Q: The target is the transcription factor Pcc1: MYSKRMVRRLWPSPSEVCSVSTSTLGLTEVDAELCVHMVSPAQAESVYWAVLPEVETWPRGATSVRLTLSGSTVCAYIHATRISDMRAALNSVGSWLHVAATLLGEVA

The starting nanobody is: QVQLQESGGGSVQAGGSLRLSCVASGSIDNILATDWYRQAPGKQRELVAGIFKSGNTHYGDFVKGRFTISRDNAKNTVYLQMDSLKPEDTAVYYCAAFKREDDGRAEQYWGHGTQVTVSS

Computed backbone of the complex, before any changes:
């Protein structure tokens, strides 16, 4: 699932590709992975380092977030125990990835 | 506290195979994900593969079907089967565990790494 909260774009859409996948761990757990695919490894590294502080200071509570970098792709893994908490976390993380990719990626 | 011990690294010719193991010990409840990362000299550490608590797996861009992550819960061990190895796979491979602590914080724990060297 593509979960990108776009208000405006600063570069061409194909250079900023996002994918989302979700799974359910029985009745009490929900997982999601939200990825941004950049045009280059250098751009992905910039996005990763820009977003990492927000993830490292993620508040204690019902959700947990981990950020990964591989090649030209930055992904956030989110774990929650309720779907409503997952939805809120996806909105926050999606916003951060979008802003970082817009500011640090290829600008149109 | 979680302790992670990697093993199975070594030297192999291009096209060969290795199997890495990561044994977790200590306070291993609520590990949400266990991952393999790699880092070559002068490069950023990057995700190779991971396995979630659910059993779902994920792979980094460069894997392209060559590696397989698996888990044996009875042994608290996560494996990385590495096939069709290329010289570009030469790196130190790290196991990492993402654990939700009792106070609600999630922490990342790291092993010491195991060297994989692939010669042409």
């Amino acid at each position: 699932m593509y979960s990108k909260r776009m208000v405006r774009r600063l570069w061409p859409s194909p250079s900023e590709v996002c994918s989302v996948s979700t799974s359910t761990l029985g009745l009490t757990e929900v997982d999601a992975e939200l990825c941004v695919h950049m045009v280059s490894p250098a751009q992905a590294e910039s996005v990763y380092w820009a977003v990492l502080p927000e993830v490292e200071t993620w508040p204690r509570g019902a959700t947990s977030v981990r950020l990964t970098l591989s090649g030209s792709t930055v992904c956030a893994y989110i774990h929650a125990t309720r779907i409503s908490d997952m939805r809120a976390a996806l909105n926050s993380v999606g916003s951060w990835l979008h802003v970082a990719a817009t500011l640090l990626g290829e600008v149109a | 506290q979680v302790q992670l011990q990697e093993s199975g690294g070594g030297s192999v010719q291009a096209g060969g195979s290795l199997r890495l193991s990561c044994v977790a010990s200590g306070s291993i409840d609520n590990i949400l994900a266990t991952d393999w990362y790699r880092q070559a000299p002068g490069k950023q550490r990057e995700l190779v593969a991971g396995i979630f608590k659910s059993g779902n797996t994920h792979y980094g861009d460069f894997v392209k079907g060559r590696f397989t992550i698996s888990r044996d819960n009875a042994k608290n061990t996560v494996y990385l089967q590495m096939d069709s190895l290329k010289p570009e796979d030469t790196a130190v491979y790290y196991c990492a565990a993402f654990k939700r602590e009792d106070d609600g914080r999630a922490e990342q724990y790291w092993g010491h790494g195991t060297q994989v060297t692939v010669s042409s």

Every structure and every verdict on binding here comes from prediction, not measurement.

Round 1 makes p.His58Tyr in CDR2 and p.Gln108Glu in CDR3, numbering each chain sequentially. What happens?

A: A large predicted loss. In the starting design, our first reference, binder His58 grazes target Glu33 and Arg66, and binder Gln108 grazes the same arginine. A glutamate might seem a natural partner for it, but the variant cannot be placed reliably on the target, so no contacts explain the loss.

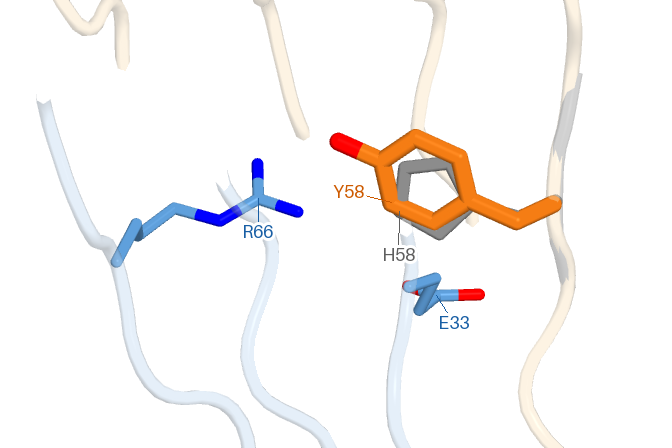
Binder p.His58Tyr overlaid on the reference pose near target Glu33 and Arg66, with the old side chain gray, the new one orange and target residues blue. In every panel, a dashed line is a polar contact in that particular model; the text follows the consensus of the predictions, so the two can differ.

Q: Round 2 pairs p.Asp103Phe with p.Gly104Leu in CDR3. How does it do?

A: It scores far below the reference. Binder Asp103 forms a salt bridge with target Arg60, and the neighboring glycine brushes target Arg60 and Gly61. The variant has no dependable pose. Losing the charge or crowding a flexible loop could be responsible.

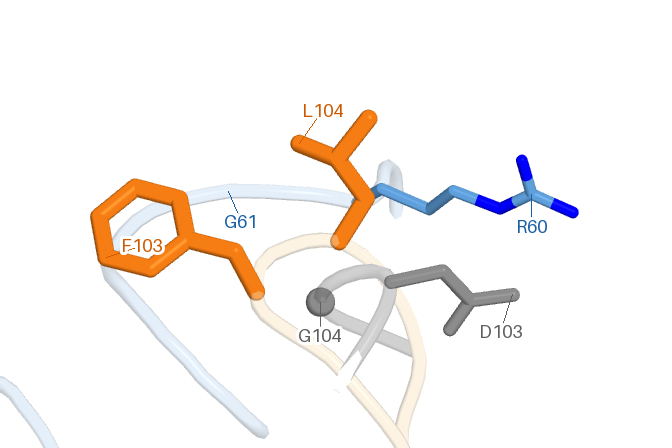
Binder p.Asp103Phe and p.Gly104Leu overlaid near target Arg60 and Gly61.

Q: And round 3, with p.Phe52His in CDR2 and p.Asp103Lys?

A: The pair is predicted to be strongly deleterious. Binder Phe52 rests against target Tyr77, where histidine would offer a smaller, more polar ring. Lysine would reverse the charge facing target Arg60. Both explanations are inferences, since the variant's placement is uncertain.

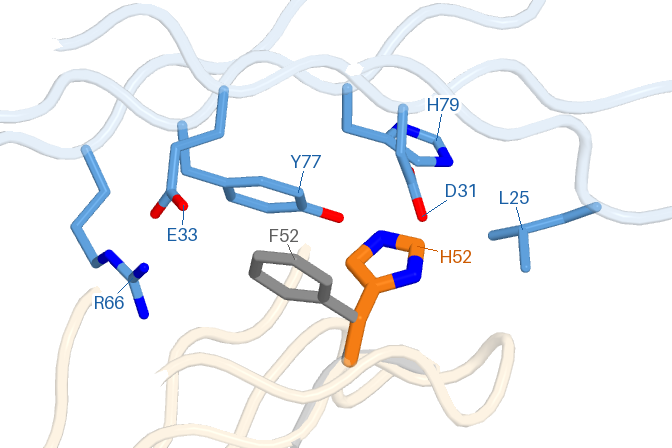
Binder p.Phe52His overlaid near target Asp31, Arg66 and Tyr77.

Q: Round 4 changes CDR1 with p.Leu32Ile and p.Asp35Tyr. What is the result?

A: It comes out far behind in the prediction. Binder Leu32 lies against target His79, and binder Asp35 makes a salt bridge with target Arg66. No convincing complex emerges. Tyrosine cannot preserve the charge pair, which is a plausible cause, though isoleucine's different branching may also matter.

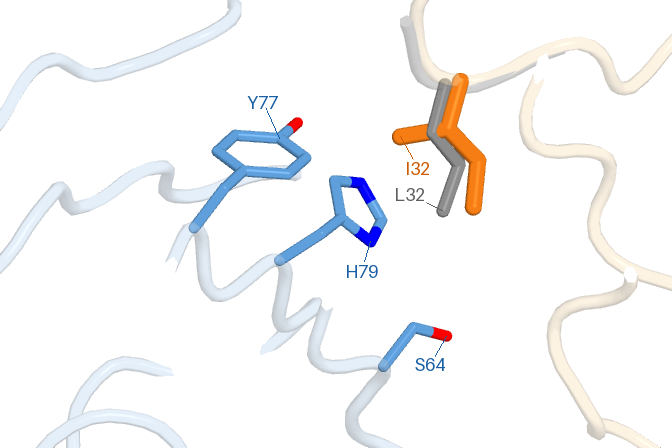
Binder p.Leu32Ile overlaid near target Ser64, Tyr77 and His79.

Q: What about p.Leu32Trp with p.Gln108Leu in round 5?

A: They are predicted to be very harmful. Tryptophan may be too bulky for leucine's place beside target His79, while the second mutation removes a polar group near target Arg66. Without a trustworthy pose, neither idea can be checked.

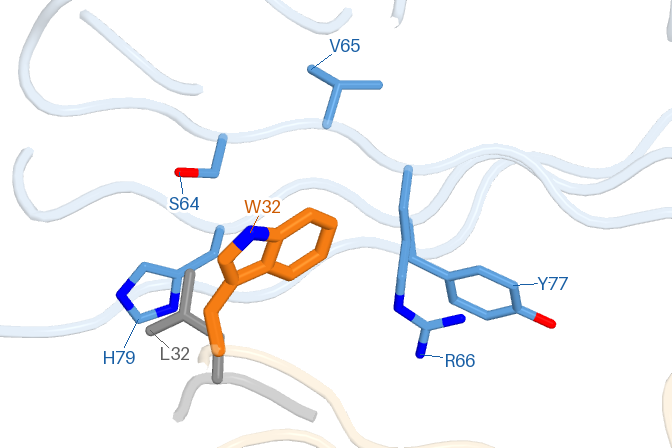
Binder p.Leu32Trp with target Arg66, Tyr77 and His79.

Q: Round 6 brings p.Phe98Trp and p.Asp103Asn, both in CDR3. How do they fare?

A: They give a predicted gain, and this design becomes the reference. Binder Phe98 covers target Ser64, Val65 and Arg66 along a strand, and the larger tryptophan keeps that footprint while reaching target His79. Binder Asn103 gives up the salt bridge and only skims target Arg60, but binder Arg105 also stops holding its positive charge close to that arginine. Broader packing and less repulsion may both contribute, and the round does not separate them.

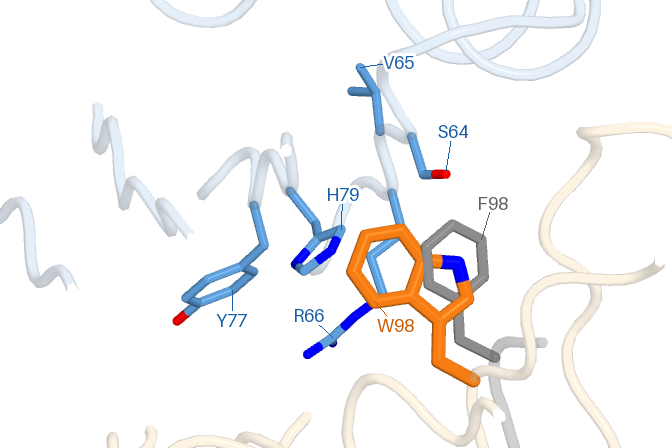
Binder p.Phe98Trp with target Ser64, Val65, Arg66 and His79.

Q: In round 7, what comes of p.Ala33Lys in CDR1 and p.Gly104Ser?

A: The variant scores far below the new reference. Binder Ala33 sits at the edge of target Arg66, so lysine could bring like charges together. Serine could restrict the loop beside target Arg60 and Gly61. The prediction settles on no clear arrangement, leaving both as possibilities.

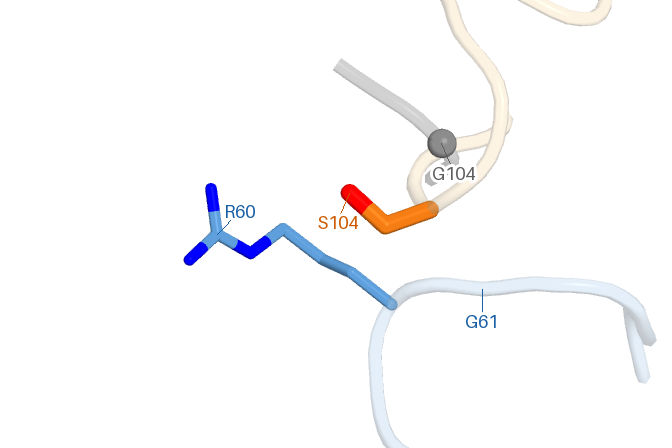
Binder p.Gly104Ser overlaid near target Arg60 and Gly61.

Q: Round 8 combines p.Leu32Pro and p.Trp98Phe. Where does it land?

A: Far behind in the prediction, with no reliable pose. Both replaced residues touch target His79, which the earlier phenylalanine did not pack against, and proline may distort CDR1. Because the proline comes along, this reversal does not isolate the value of tryptophan.

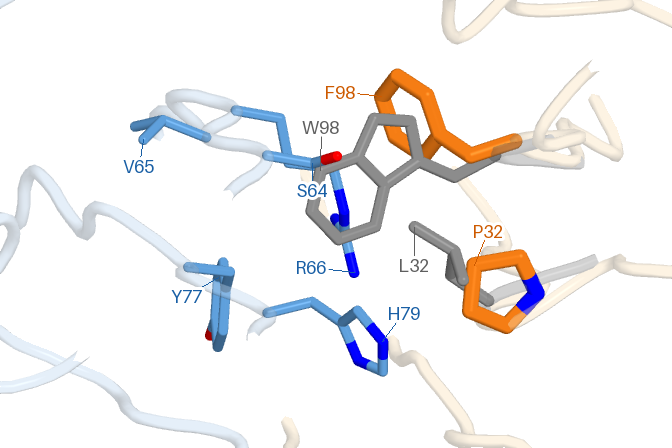
Binder p.Leu32Pro and p.Trp98Phe overlaid near target Ser64, Arg66 and His79.

Q: How does round 9 go, with p.Lys53Tyr and p.His58Asp in CDR2?

A: It is a large predicted loss. In the reference, binder Lys53 forms a salt bridge with target Glu29, and binder His58 leans on target Tyr77. The variant's position is unresolved, but making CDR2 more negative probably suits it poorly to the acidic patch of target Glu29, Asp31 and Glu33.

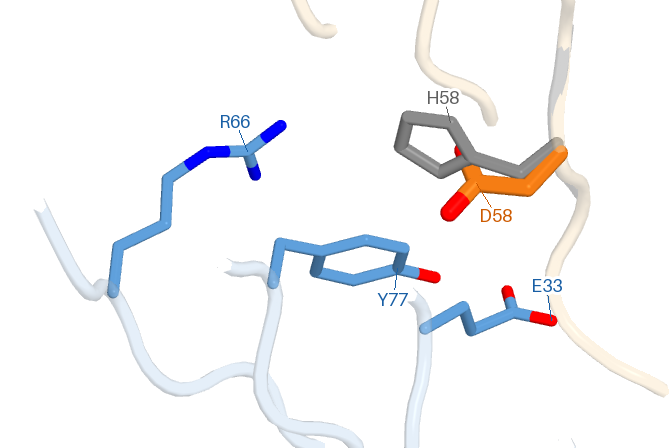
Binder p.His58Asp overlaid near target Glu33, Arg66 and Tyr77.

Q: Round 10 has p.Ser54Tyr in CDR2 and p.Gly104Lys. What is the verdict?

A: It scores below the reference. Binder Ser54 only brushes target Asp31, whereas tyrosine packs against target Glu29 and hydrogen bonds to it. However, the lysine puts a positive charge near target Arg60. CDR3 trades hydrogen bonds, with binder Arg100 losing its bond to the backbone of target Gly61, and binder Phe52 loses its packing on target Asp31. Repulsion and rearrangement may outweigh the added contacts.

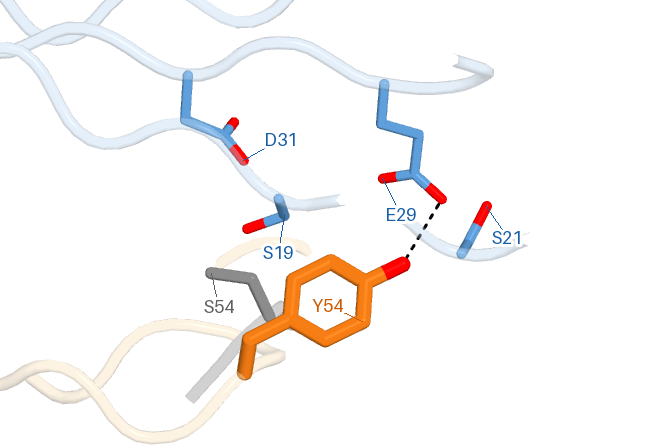
Binder p.Ser54Tyr with target Glu29 and Asp31.

Q: What do p.Phe52Trp and p.Gln108Trp do in round 11?

A: Together they are predicted to be beneficial, and both are carried into the new reference. Binder Trp52 keeps phenylalanine's contacts with target Asp31 and Tyr77 and extends to target Arg66. Binder Trp108 packs against that arginine, which glutamine hardly reached. Hydrogen bonds also appear from binder His58 to target Arg66, and between the backbones of binder Gly104 and target Gly61. Broad aromatic rings suit arginine's flat, charged group, which may explain the gain, though neither mutation is tested alone.

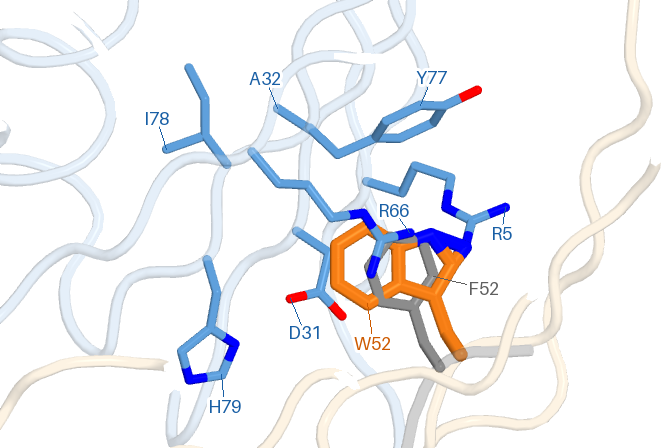
Binder p.Phe52Trp with target Asp31, Arg66 and Tyr77.

Q: Round 12 makes p.Leu32Phe and p.Asn103Leu. How does it compare?

A: It comes out far behind in the prediction. Binder Phe32 still meets target His79, but binder Trp98 no longer does, suggesting that the rings compete for room. Binder Leu103 has no stable contact, where asparagine grazed target Arg60. The backbone bond from binder Gly104 disappears, and the charge of binder Arg105 again approaches target Arg60.

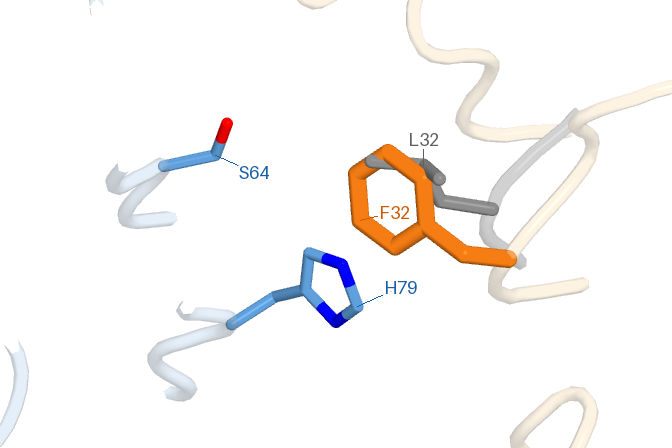
Binder p.Leu32Phe with target Ser64 and His79.

Q: And p.Ala33Gln with p.His58Tyr in round 13?

A: These are predicted to be very harmful. Locally they look reasonable: binder Gln33 gains a hydrogen bond to target Arg66 and packing against target Tyr77, and binder Tyr58 keeps histidine's contacts with both. Yet binder Gln44, in the framework, loses target Glu45, Trp49 and Leu69, and the like charges of binder Arg105 and target Arg60 draw close. Extra bulk in the center may shift the whole nanobody.

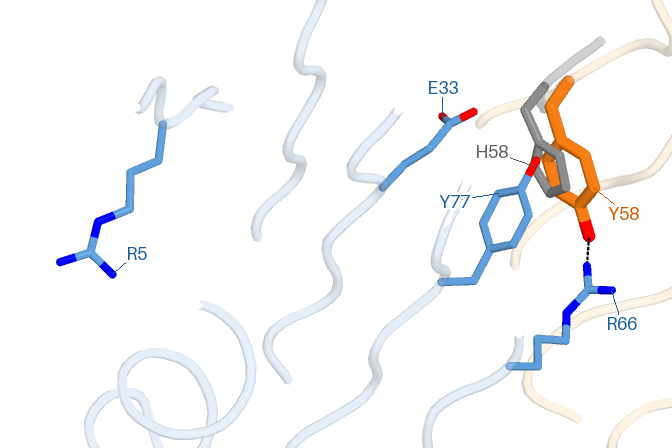
Binder p.His58Tyr with target Glu33, Arg66 and Tyr77.

Q: Round 14 tries p.Trp52His and p.Trp98Tyr. What follows?

A: A large predicted loss, without a credible model of the complex. Both tryptophans lie against target Arg66, with binder Trp52 also reaching target Tyr77 and binder Trp98 reaching target His79. Smaller, more polar rings probably cover these strands less well.

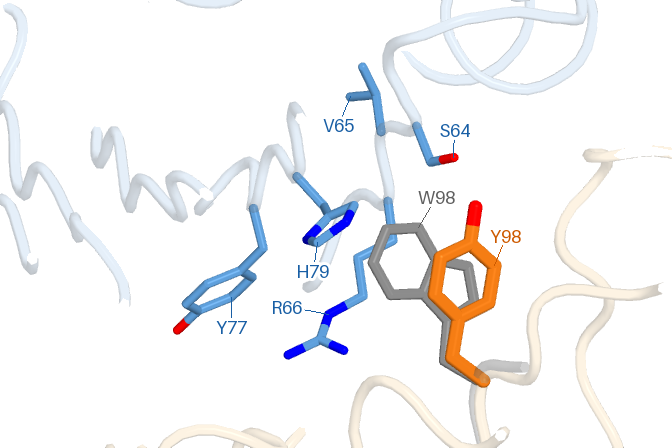
Binder p.Trp98Tyr overlaid near target Ser64, Arg66 and His79.

Q: Round 15 pairs p.Trp98Tyr with p.Asn103Asp. How does that score?

A: Far below the reference. Binder Tyr98 retains target Val65 and Arg66 and hydrogen bonds to the valine's backbone, but loses tryptophan's packing on target Ser64 and His79. Aspartate restores the salt bridge with target Arg60, while the charge of binder Arg105 moves near that arginine again. The added polar contacts apparently do not compensate.

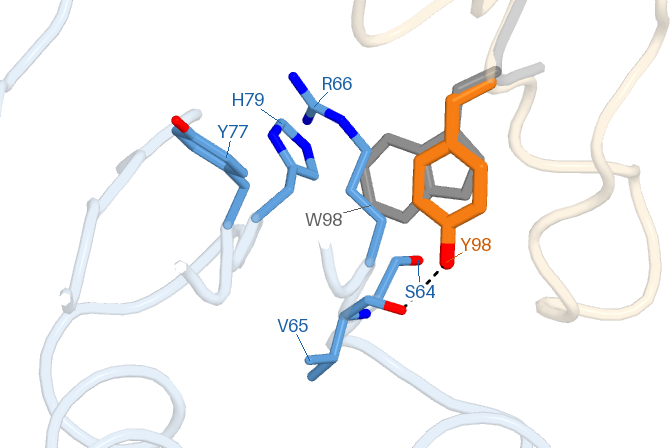
Binder p.Trp98Tyr with target Ser64, Val65, Arg66 and His79.

Q: What about round 16, with p.Asp35Ser in CDR1 and p.Thr57Ser in CDR2?

A: It is predicted to be strongly deleterious, and the pose is uncertain. Binder Thr57 bonds to target Arg5 through its backbone, which serine could also do. The lost salt bridge between binder Asp35 and target Arg66 is therefore the likelier cause, consistent with round 4 but not isolated.

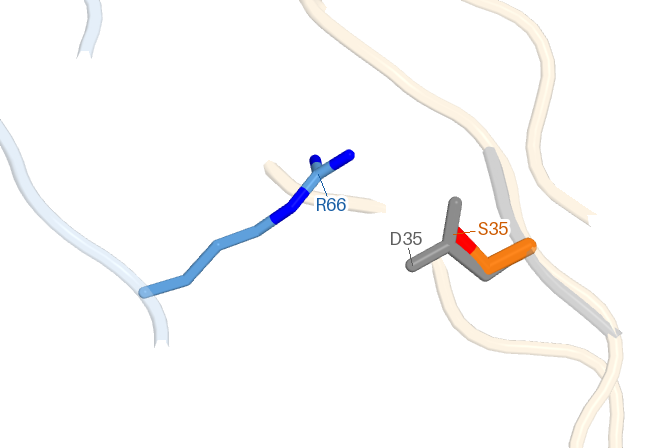
Binder p.Asp35Ser overlaid near target Arg66.

Q: Round 17 makes p.Asn103Gly and p.Arg105Lys in CDR3. With what result?

A: It comes out behind in the prediction. Glycine, like asparagine, only skims target Arg60. Binder Arg105 packs against that residue and hydrogen bonds to the backbones of target Glu56 and Trp58, whereas lysine keeps only the bond to Glu56. Binder Gly104 also loses its backbone bond. Lysine's lack of a forked head group, or a looser loop, could account for this.

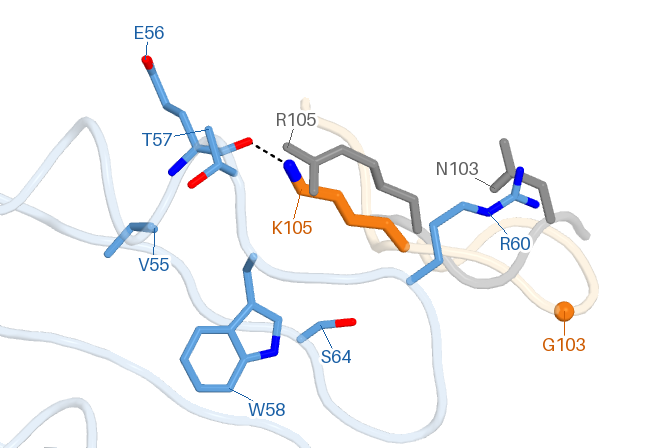
Binder p.Asn103Gly and p.Arg105Lys with target Glu56, Trp58 and Arg60.

Q: Which design is best overall?

A: The one from round 11, which carries p.Phe52Trp, p.Phe98Trp, p.Asp103Asn and p.Gln108Trp. It scores above the start, and its predicted interface is moderately confident.

Its sequence is: QVQLQESGGGSVQAGGSLRLSCVASGSIDNILATDWYRQAPGKQRELVAGIWKSGNTHYGDFVKGRFTISRDNAKNTVYLQMDSLKPEDTAVYYCAAWKREDNGRAEWYWGHGTQVTVSS

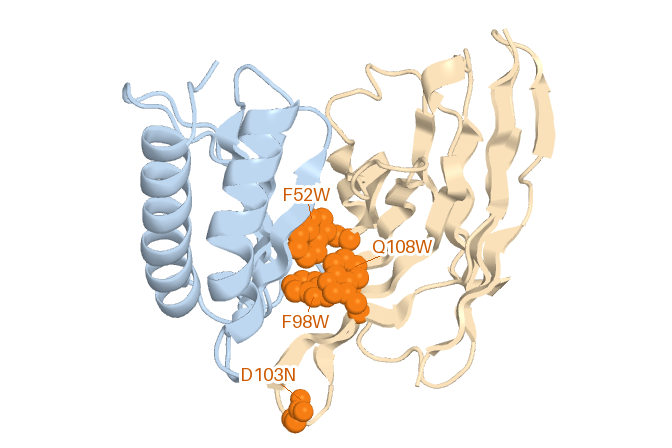
The whole final complex, with the target pale blue, the binder pale orange and side chains that differ from the start as orange spheres.

Q: So what does this target want from a binder?

A: The predictions favor broad aromatic cover of the target strands bearing Arg66, Tyr77 and His79. Tryptophans at binder positions 52, 98 and 108 surround that arginine, with Asp35 supplying a negative charge and His58 a hydrogen bond. Beside them, the binder does best with leucine at 32 and a small alanine at 33.

At the target loop holding Arg60 and Gly61, the favored binder has neutral Asn103, flexible Gly104, and arginines at 100 and 105 that bond to the target backbone. The binder's framework contributes too, through Gln44, Glu46, Leu47 and Asp61.

The predictions argue against shrinking the rings at binder positions 52 and 98, removing the acid at 35, enlarging 32, 33 or 104, and placing lysine at 103 or 104. Since mutations always come in pairs here, each preference for a single position remains an inference.